# Designing an antibody against a bacterial flavodoxin domain

The target is a flavodoxin domain-containing protein from Ligilactobacillus acidipiscis, possibly just one domain of it: MIAVRYCSKSGNTKKVAKMIAEKLGVEAASIEEPLPDQVDKLYLGGAVHGKMYSDLRKYAEKIDPSQVSEVFMFGTSGGAFSIKTEFTKALSKSGVKIGDGSLFLHGFAPKIKADLNDKQIQELTDFVEATK

The starting antibody Fv, with VH and VL each numbered sequentially: VH: QVQLQESGPGLVKPSQTLSLTCTVSGYSIDDGFRGNWIRQHPGKGLEWIGYIVGPGTTNYNPSLKSRVTISRDTSKNQFSLKLSSVTAADTAVYYCARIHREEGYWGQGTLVTVSS VL: DVVMTQSPLSLPVTLGQPASISCRSSQSLTRSNGNSLLEWFQQRPGQSPRLLIYGGSNRFSGVPDRFSGSGSGTDFTLKISRVEAEDVGVYYCYQIASRPKTFGQGTKLEIK

In silico complex, binder last:
């Protein structure tokens, strides 16, 4: 079972989550939607606006490794920085396996929805192919 | 600094509902909390009943699932256990616990006797 | 359910001597990245359990270094290098890899 979950207020990470989910043949949902009883791979993402949102942090810290076997991180940001370090620390508290490979896309202004350019689409495609 | 304490009746009649509350201090249950209920039958080992995480998501031992409800009250920093239709087999010391990996906080335990 | 089998169930030990407790699970508790989802608890007489070891081998803060954990897959061991009087109690292994979470039957450590 593969699941895709996002924590996003601006819609940019939601768009990326939907693209990941489409390539995986599943539906994307917010972190508010319950997970299935058994998830082999969880693709989990959020927006980066200077700091990791507390809802995403709390969610990541509480992932049950008996329910979720592996987590792949993704996110969107306006600048070059990412929440990868904070996200990794949060996931480590749960004991879930953090998968090899992550996707952090840049150039997304917090209040403006933007389409992925060809390079970003390729990065997303490569990420999904390497982690599926 | 994190402390957990069980409270509730020590004696419950058969067929009634066992109801216990865990009061948490030194940590907010709304912030990254995983609250377990665990019991220890007289002279026996430990049995996991279930947990609740901060957002209110629950998970129960399948052997008890039809009779168990775990809930929370974040305003009181408490989480609770209800076990319905009890029998003498439910006599045990009941613990609330924040356990998972590097978390190892247990309440003092409370004996609940089910007696007809 | 994952069955956790401890051996021995009763462990008389002479003060100052080593002790070893085995825990075997009916399914692997170790993920492909080497992460083991196995914990050890100590319950002294009349007390609540306390955490000794997490992740199969990581000593919890404040636990004396005479306690160590090892193993992977389905076989795990708790060792006490030099048993002290305060080590009397029941030791439990606990798995968080599968639901329901399950404990071993316990090993009662006593001083000869």

All structures and effects on binding here are computed, and none has been tested experimentally.

1. Suppose someone swapped in VH Asp30Glu, Gly32Ser and Val53Arg. Would that be an upgrade for predicted binding? No, a steep downgrade. In the starting design, VH Gly32 hydrogen-bonds through its backbone to target Lys62, VH Val53 rests against the same lysine, and VH Asp30 grazes target Lys58. The variant has no reliable docked position. An arginine beside Lys62 could bring charge repulsion, but the three effects can't be separated.

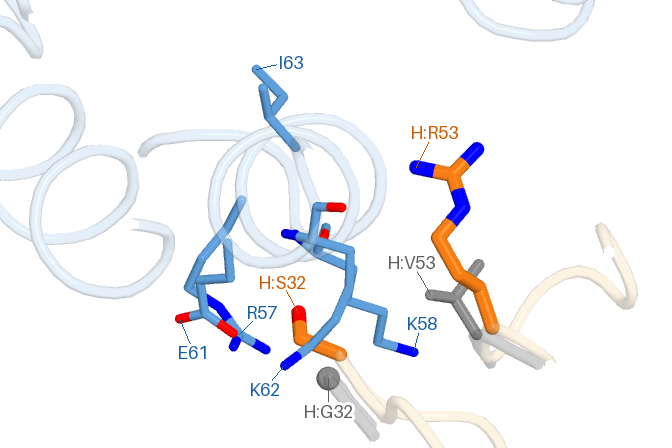
VH Gly32Ser and Val53Arg are overlaid on the earlier pose near target Lys58, Glu61 and Lys62, with old side chains gray, new ones orange and target residues blue. Throughout, dashed lines are the polar contacts of just the one model drawn; the description keeps to bonds found in a majority of the models.

2. True or false: VH Asp31Ile would cost the binder some of its predicted binding. False; it gains a great deal. This CDR-H1 position gives up a salt bridge with target Arg57 and nestles against target Ile31, Glu32, Asp55 and Tyr59. That patch combines nonpolar surface with acidic groups, so it plausibly suits isoleucine better than another acid. New salt bridges also join VH Asp30 to target Lys58 and VL Arg99 to target Asp37. This becomes the current lead.

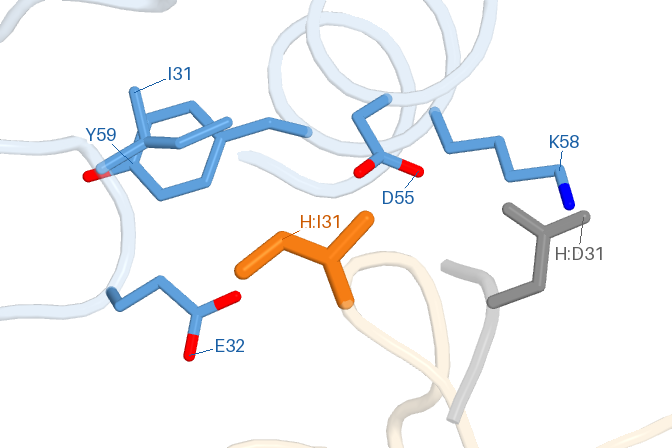
VH Asp31Ile is shown among target Ile31, Glu32, Asp55 and Tyr59, with the old binder overlaid on the new pose.

3. I need a binder at least as good as the current lead. Does VH Arg101Pro with VL Arg99Thr clear that bar? No, it is predicted to fall far short. In CDR-L3, Arg99 reaches target Asp37, Gln38, Ser66 and Gln67, while the shorter, neutral threonine keeps only a hydrogen bond to Ser66. In CDR-H3, proline touches target Lys93 but loses arginine's hydrogen bond to that backbone and its packing on Ser94 and Gly95. Either loss could matter.

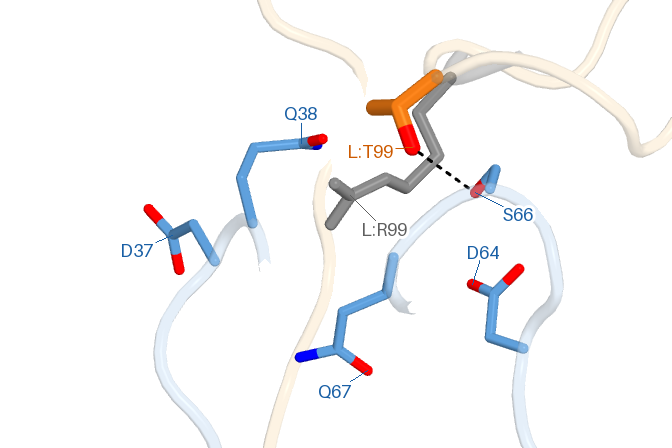
VL Arg99Thr is shown beside target Asp37, Gln38, Ser66 and Gln67.

4. Would swapping in VH His100Phe be an upgrade? No, the prediction is more of a wash. Histidine in this CDR-H3 position lies against target Pro65 and Ser94 and hydrogen-bonds to the Ser94 backbone. Phenylalanine can't make that bond, but it extends the packing to target Lys62 and Asp64, while VH Arg101 slips off target Gly95. The gains and losses seem to cancel, and histidine stays.

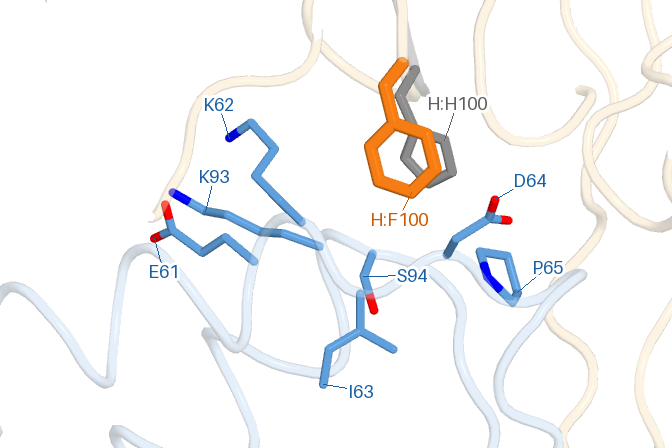
VH His100Phe is shown near target Lys62, Asp64, Pro65 and Ser94.

5. True or false: VL Ile96Ser and Arg99His would weaken modeled binding. True, some is lost. VL position 96 only brushes target Asp64, Pro65 and Ser66 with either side chain. Histidine at VL 99, shorter than arginine and mostly uncharged, gives up the salt bridge to target Asp37 and all the hydrogen bonds, hardly reaching Ser66. That makes it the likelier cause.

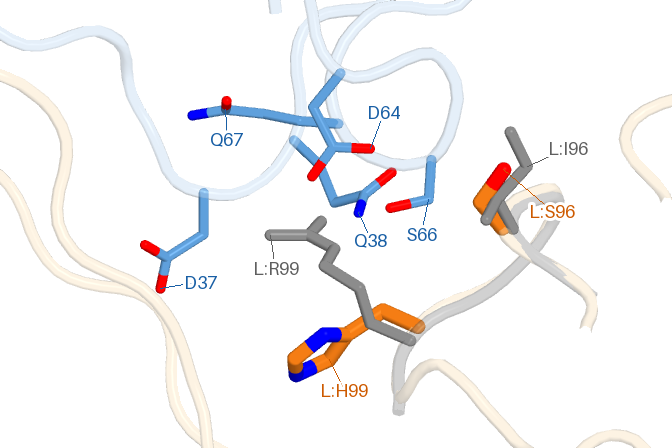
VL Arg99His and Ile96Ser are shown near target Asp37, Gln38, Asp64 and Ser66.

6. Does a variant with VH Asp30Tyr and Ile31Val at least match the current lead? No, its predicted binding is far weaker. Tyrosine removes the charge that pairs with target Lys58, and valine offers one carbon less to the patch around target Tyr59. No dependable pose emerges, so the new contacts are unknown and this trial can't divide the blame.

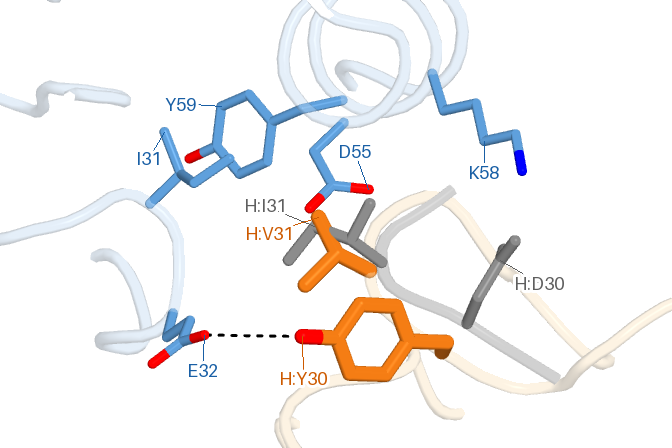
VH Ile31Val and Asp30Tyr are shown by target Ile31, Asp55, Lys58 and Tyr59.

7. Suppose we make VH Glu103Asp and VL Asn35Val. Is that an upgrade? Yes, predicted binding improves. The shorter CDR-H3 acid keeps its salt bridge to target Lys62, though it no longer packs against it. In CDR-L1, valine replaces a hydrogen bond to the target Gly95 backbone with nonpolar contact there. A less flexible salt bridge or a lower cost of shedding water might help, but the contacts don't settle it. Both changes join the current lead.

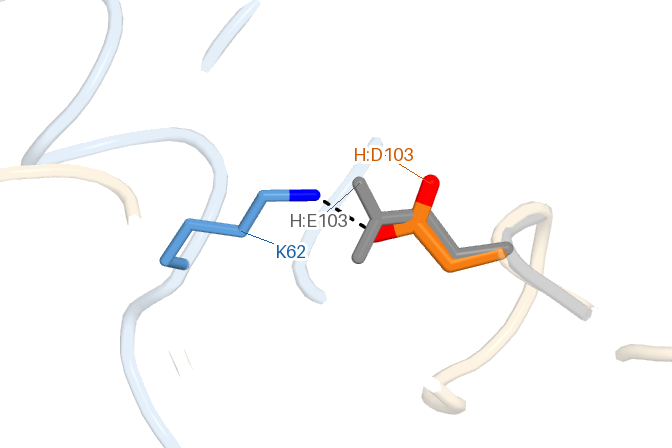
VH Glu103Asp is shown next to target Lys62.

8. True or false: VH Asn59His and Arg101Tyr would cost some predicted binding. True, it drops. VH position 59, in CDR-H2, makes only glancing contact either way. Tyrosine at VH 101 covers target Lys93, Ser94 and Gly95 but lacks arginine's hydrogen bond to the Lys93 backbone. Farther off, VL Lys101 loses its bond to target Ser66, while VH His100 gains one to the target Ile63 backbone. These mixed exchanges point to no single cause.

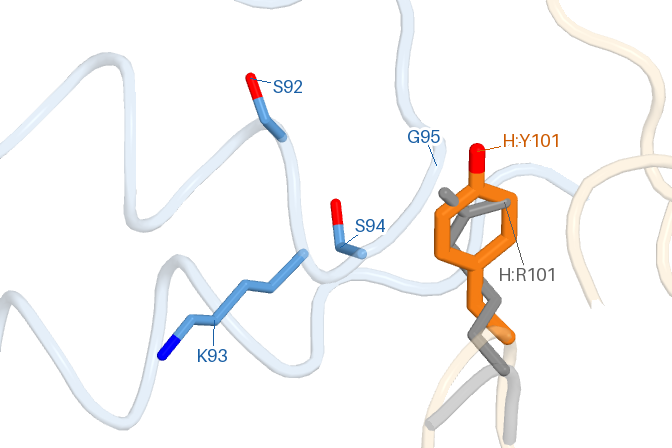
VH Arg101Tyr is shown along target Lys93, Ser94 and Gly95.

9. I still need something as good as the current lead. Will VH Asp30Gly with VL Lys101Gly do? No, it misses by a wide margin in the prediction. The glycines erase two salt bridges, VH Asp30 to target Lys58 and VL Lys101 to target Asp64, along with the lysine's hydrogen bond to target Ser66. They may loosen their loops too, and the complex has no trustworthy pose.

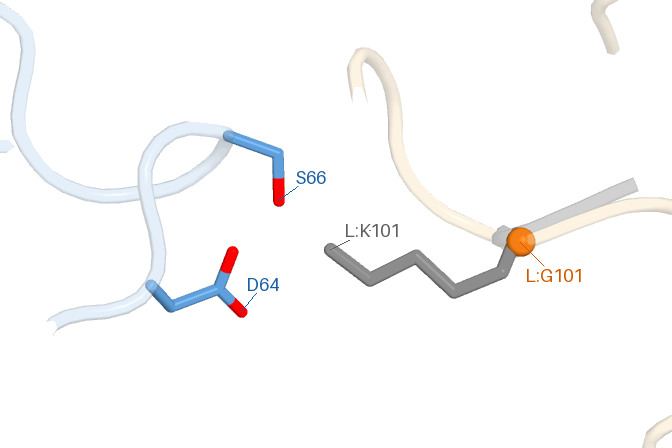
VL Lys101Gly is shown beside target Asp64 and Ser66.

10. Would VH Arg34His, Val53Thr and His100Phe together be an upgrade? Yes, modeled binding improves. Histidine at VH 34 keeps arginine's hydrogen bond to the target Lys62 backbone and packs on that lysine, probably with less charge repulsion. VH Phe100 leaves target Pro65 and Ser94 for Lys62 and Asp64, while VH Thr53 makes no lasting contact. The pose shifts, bringing VH Pro55 onto target Glu32 and VH Thr57 onto target Pro34 and Leu35, and VH Arg98 no longer crowds Lys62 with its positive charge. Phe100 alone made little difference earlier, so the credit goes to the set, and all three enter the current lead.

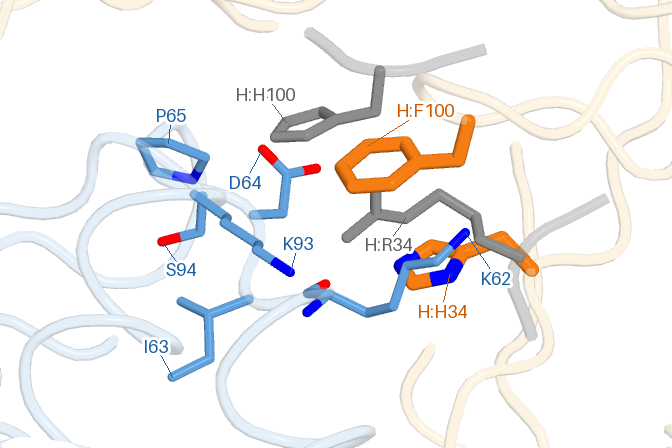
VH His100Phe and Arg34His are shown around target Lys62, Asp64, Pro65 and Ser94.

11. True or false: VH Ile31Asn, VH Asn59Arg and VL Leu37Trp would reduce predicted binding. True, and sharply. Asparagine puts a polar group where isoleucine packs around target Tyr59. Arginine replaces VH Asn59, which now hydrogen-bonds to target Asp64, and tryptophan adds bulk where leucine just skims target Pro65 and Ser94. With no credible pose to inspect, any of the three could be responsible.

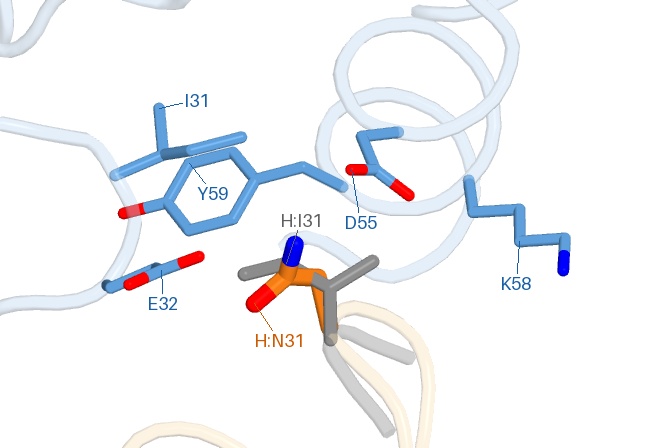
VH Ile31Asn is shown among target Ile31, Glu32, Asp55, Lys58 and Tyr59.

12. Is a VL Val35Leu variant at least as good as the current lead? Yes, it is predicted to roughly match it. Valine sits against target Gly95, and the longer leucine sits against neighboring Ser94 instead. One modest contact appears to substitute for another, and the current lead keeps valine.

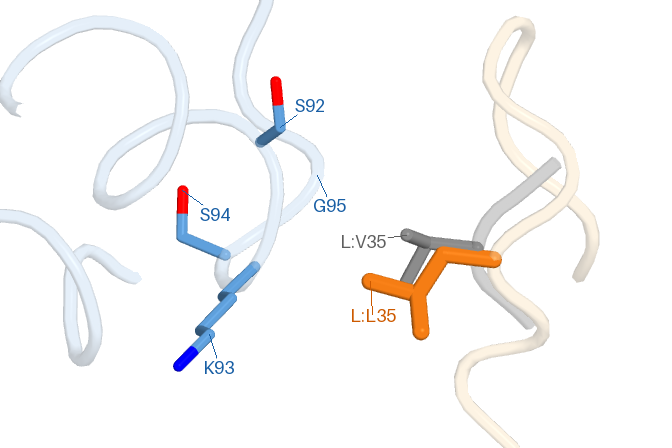
VL Val35Leu is shown near target Ser94 and Gly95.

13. Suppose someone tried VH Ile31Val with Arg101Tyr. Would predicted binding improve? No, it is about even. Valine holds on to target Ile31, Asp55 and Tyr59 but loses Glu32 and Lys58. Tyrosine trades arginine's contacts with target Glu61 and Ser94 for packing and a backbone hydrogen bond at Lys93, which also gains a salt bridge from VH Glu102. Neither change is kept. Their tolerance here casts suspicion on their earlier partners, VH Asp30Tyr and Asn59His, although the pose has since shifted.

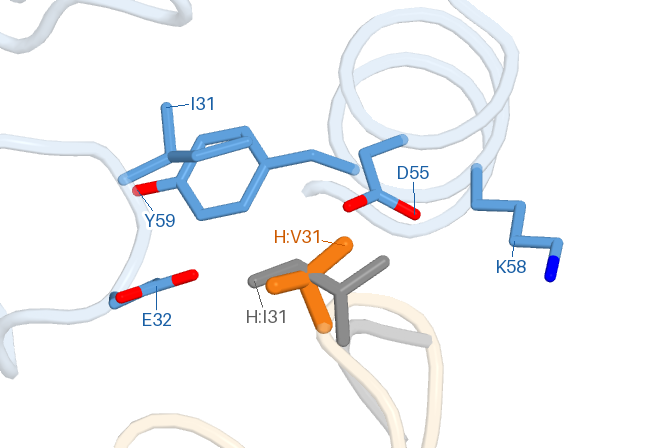
VH Ile31Val is shown against target Ile31, Asp55 and Tyr59.

14. True or false: VH Arg101Leu, VL Val35Leu and VL Ile96Asn would cost binding. False; predicted binding holds about steady. VH Leu101 keeps contact with target Ser94 but drops the hydrogen bond to the Glu61 backbone. VL Leu35 again moves from target Gly95 to Ser94, VL position 96 stays peripheral, and VH Phe100 picks up target Ile63. These positions seem forgiving, and the current lead stands.

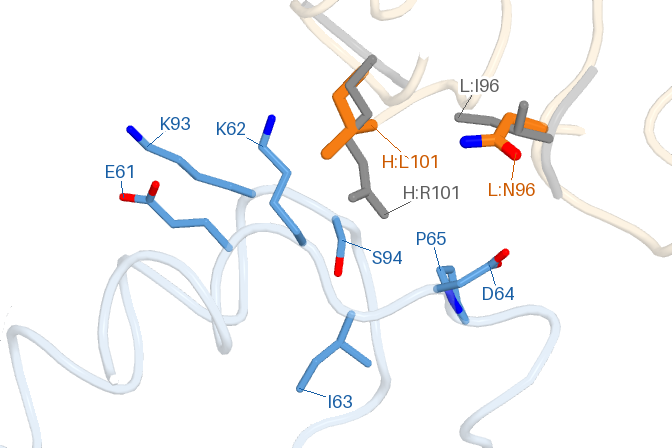
VH Arg101Leu and VL Ile96Asn are shown near target Glu61, Asp64 and Ser94.

The best design overall comes from trial 10. It carries VH Asp31Ile, Arg34His, Val53Thr, His100Phe and Glu103Asp plus VL Asn35Val, has a confidently modeled interface, and is predicted to bind far better than the start.

Its sequence is: VH: QVQLQESGPGLVKPSQTLSLTCTVSGYSIDIGFHGNWIRQHPGKGLEWIGYITGPGTTNYNPSLKSRVTISRDTSKNQFSLKLSSVTAADTAVYYCARIFREDGYWGQGTLVTVSS VL: DVVMTQSPLSLPVTLGQPASISCRSSQSLTRSNGVSLLEWFQQRPGQSPRLLIYGGSNRFSGVPDRFSGSGSGTDFTLKISRVEAEDVGVYYCYQIASRPKTFGQGTKLEIK

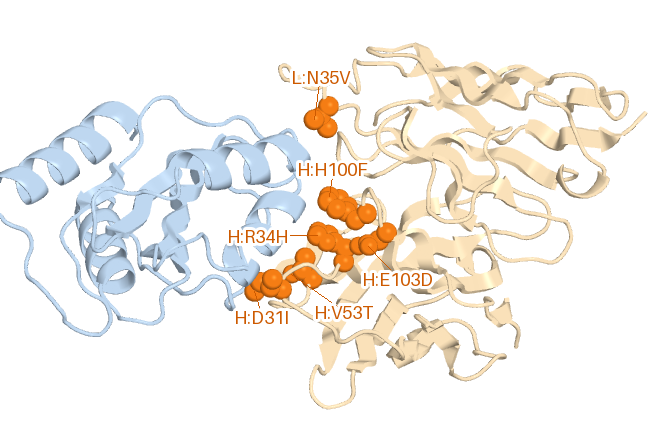
The final complex is shown with the target pale blue, the binder pale orange and side chains that differ from the start as orange spheres.

So what does this target want? The predictions favor a branched nonpolar side chain at VH 31, against target Ile31, Asp55 and Tyr59; isoleucine there is the clearest single gain. Around target Lys62, they favor acids at VH 102 and 103, with His34 and Phe100 packing alongside in the combination that includes Thr53. VH Tyr51 and Asn59 supply hydrogen bonds to target Asp64.

They also favor keeping three charge pairs: VH Asp30 with target Lys58, VL Arg99 with target Asp37, and VL Lys101 with target Asp64. Every variant that altered one of these binder residues fared worse, though always alongside other changes. There is more freedom at VL 35, which takes valine or leucine, and at VH 101, which in the final pose tolerates tyrosine or leucine in the combinations tried. The things to avoid appear to be stripping those paired charges, putting a polar residue at VH 31, and adding positive charge near target Lys62.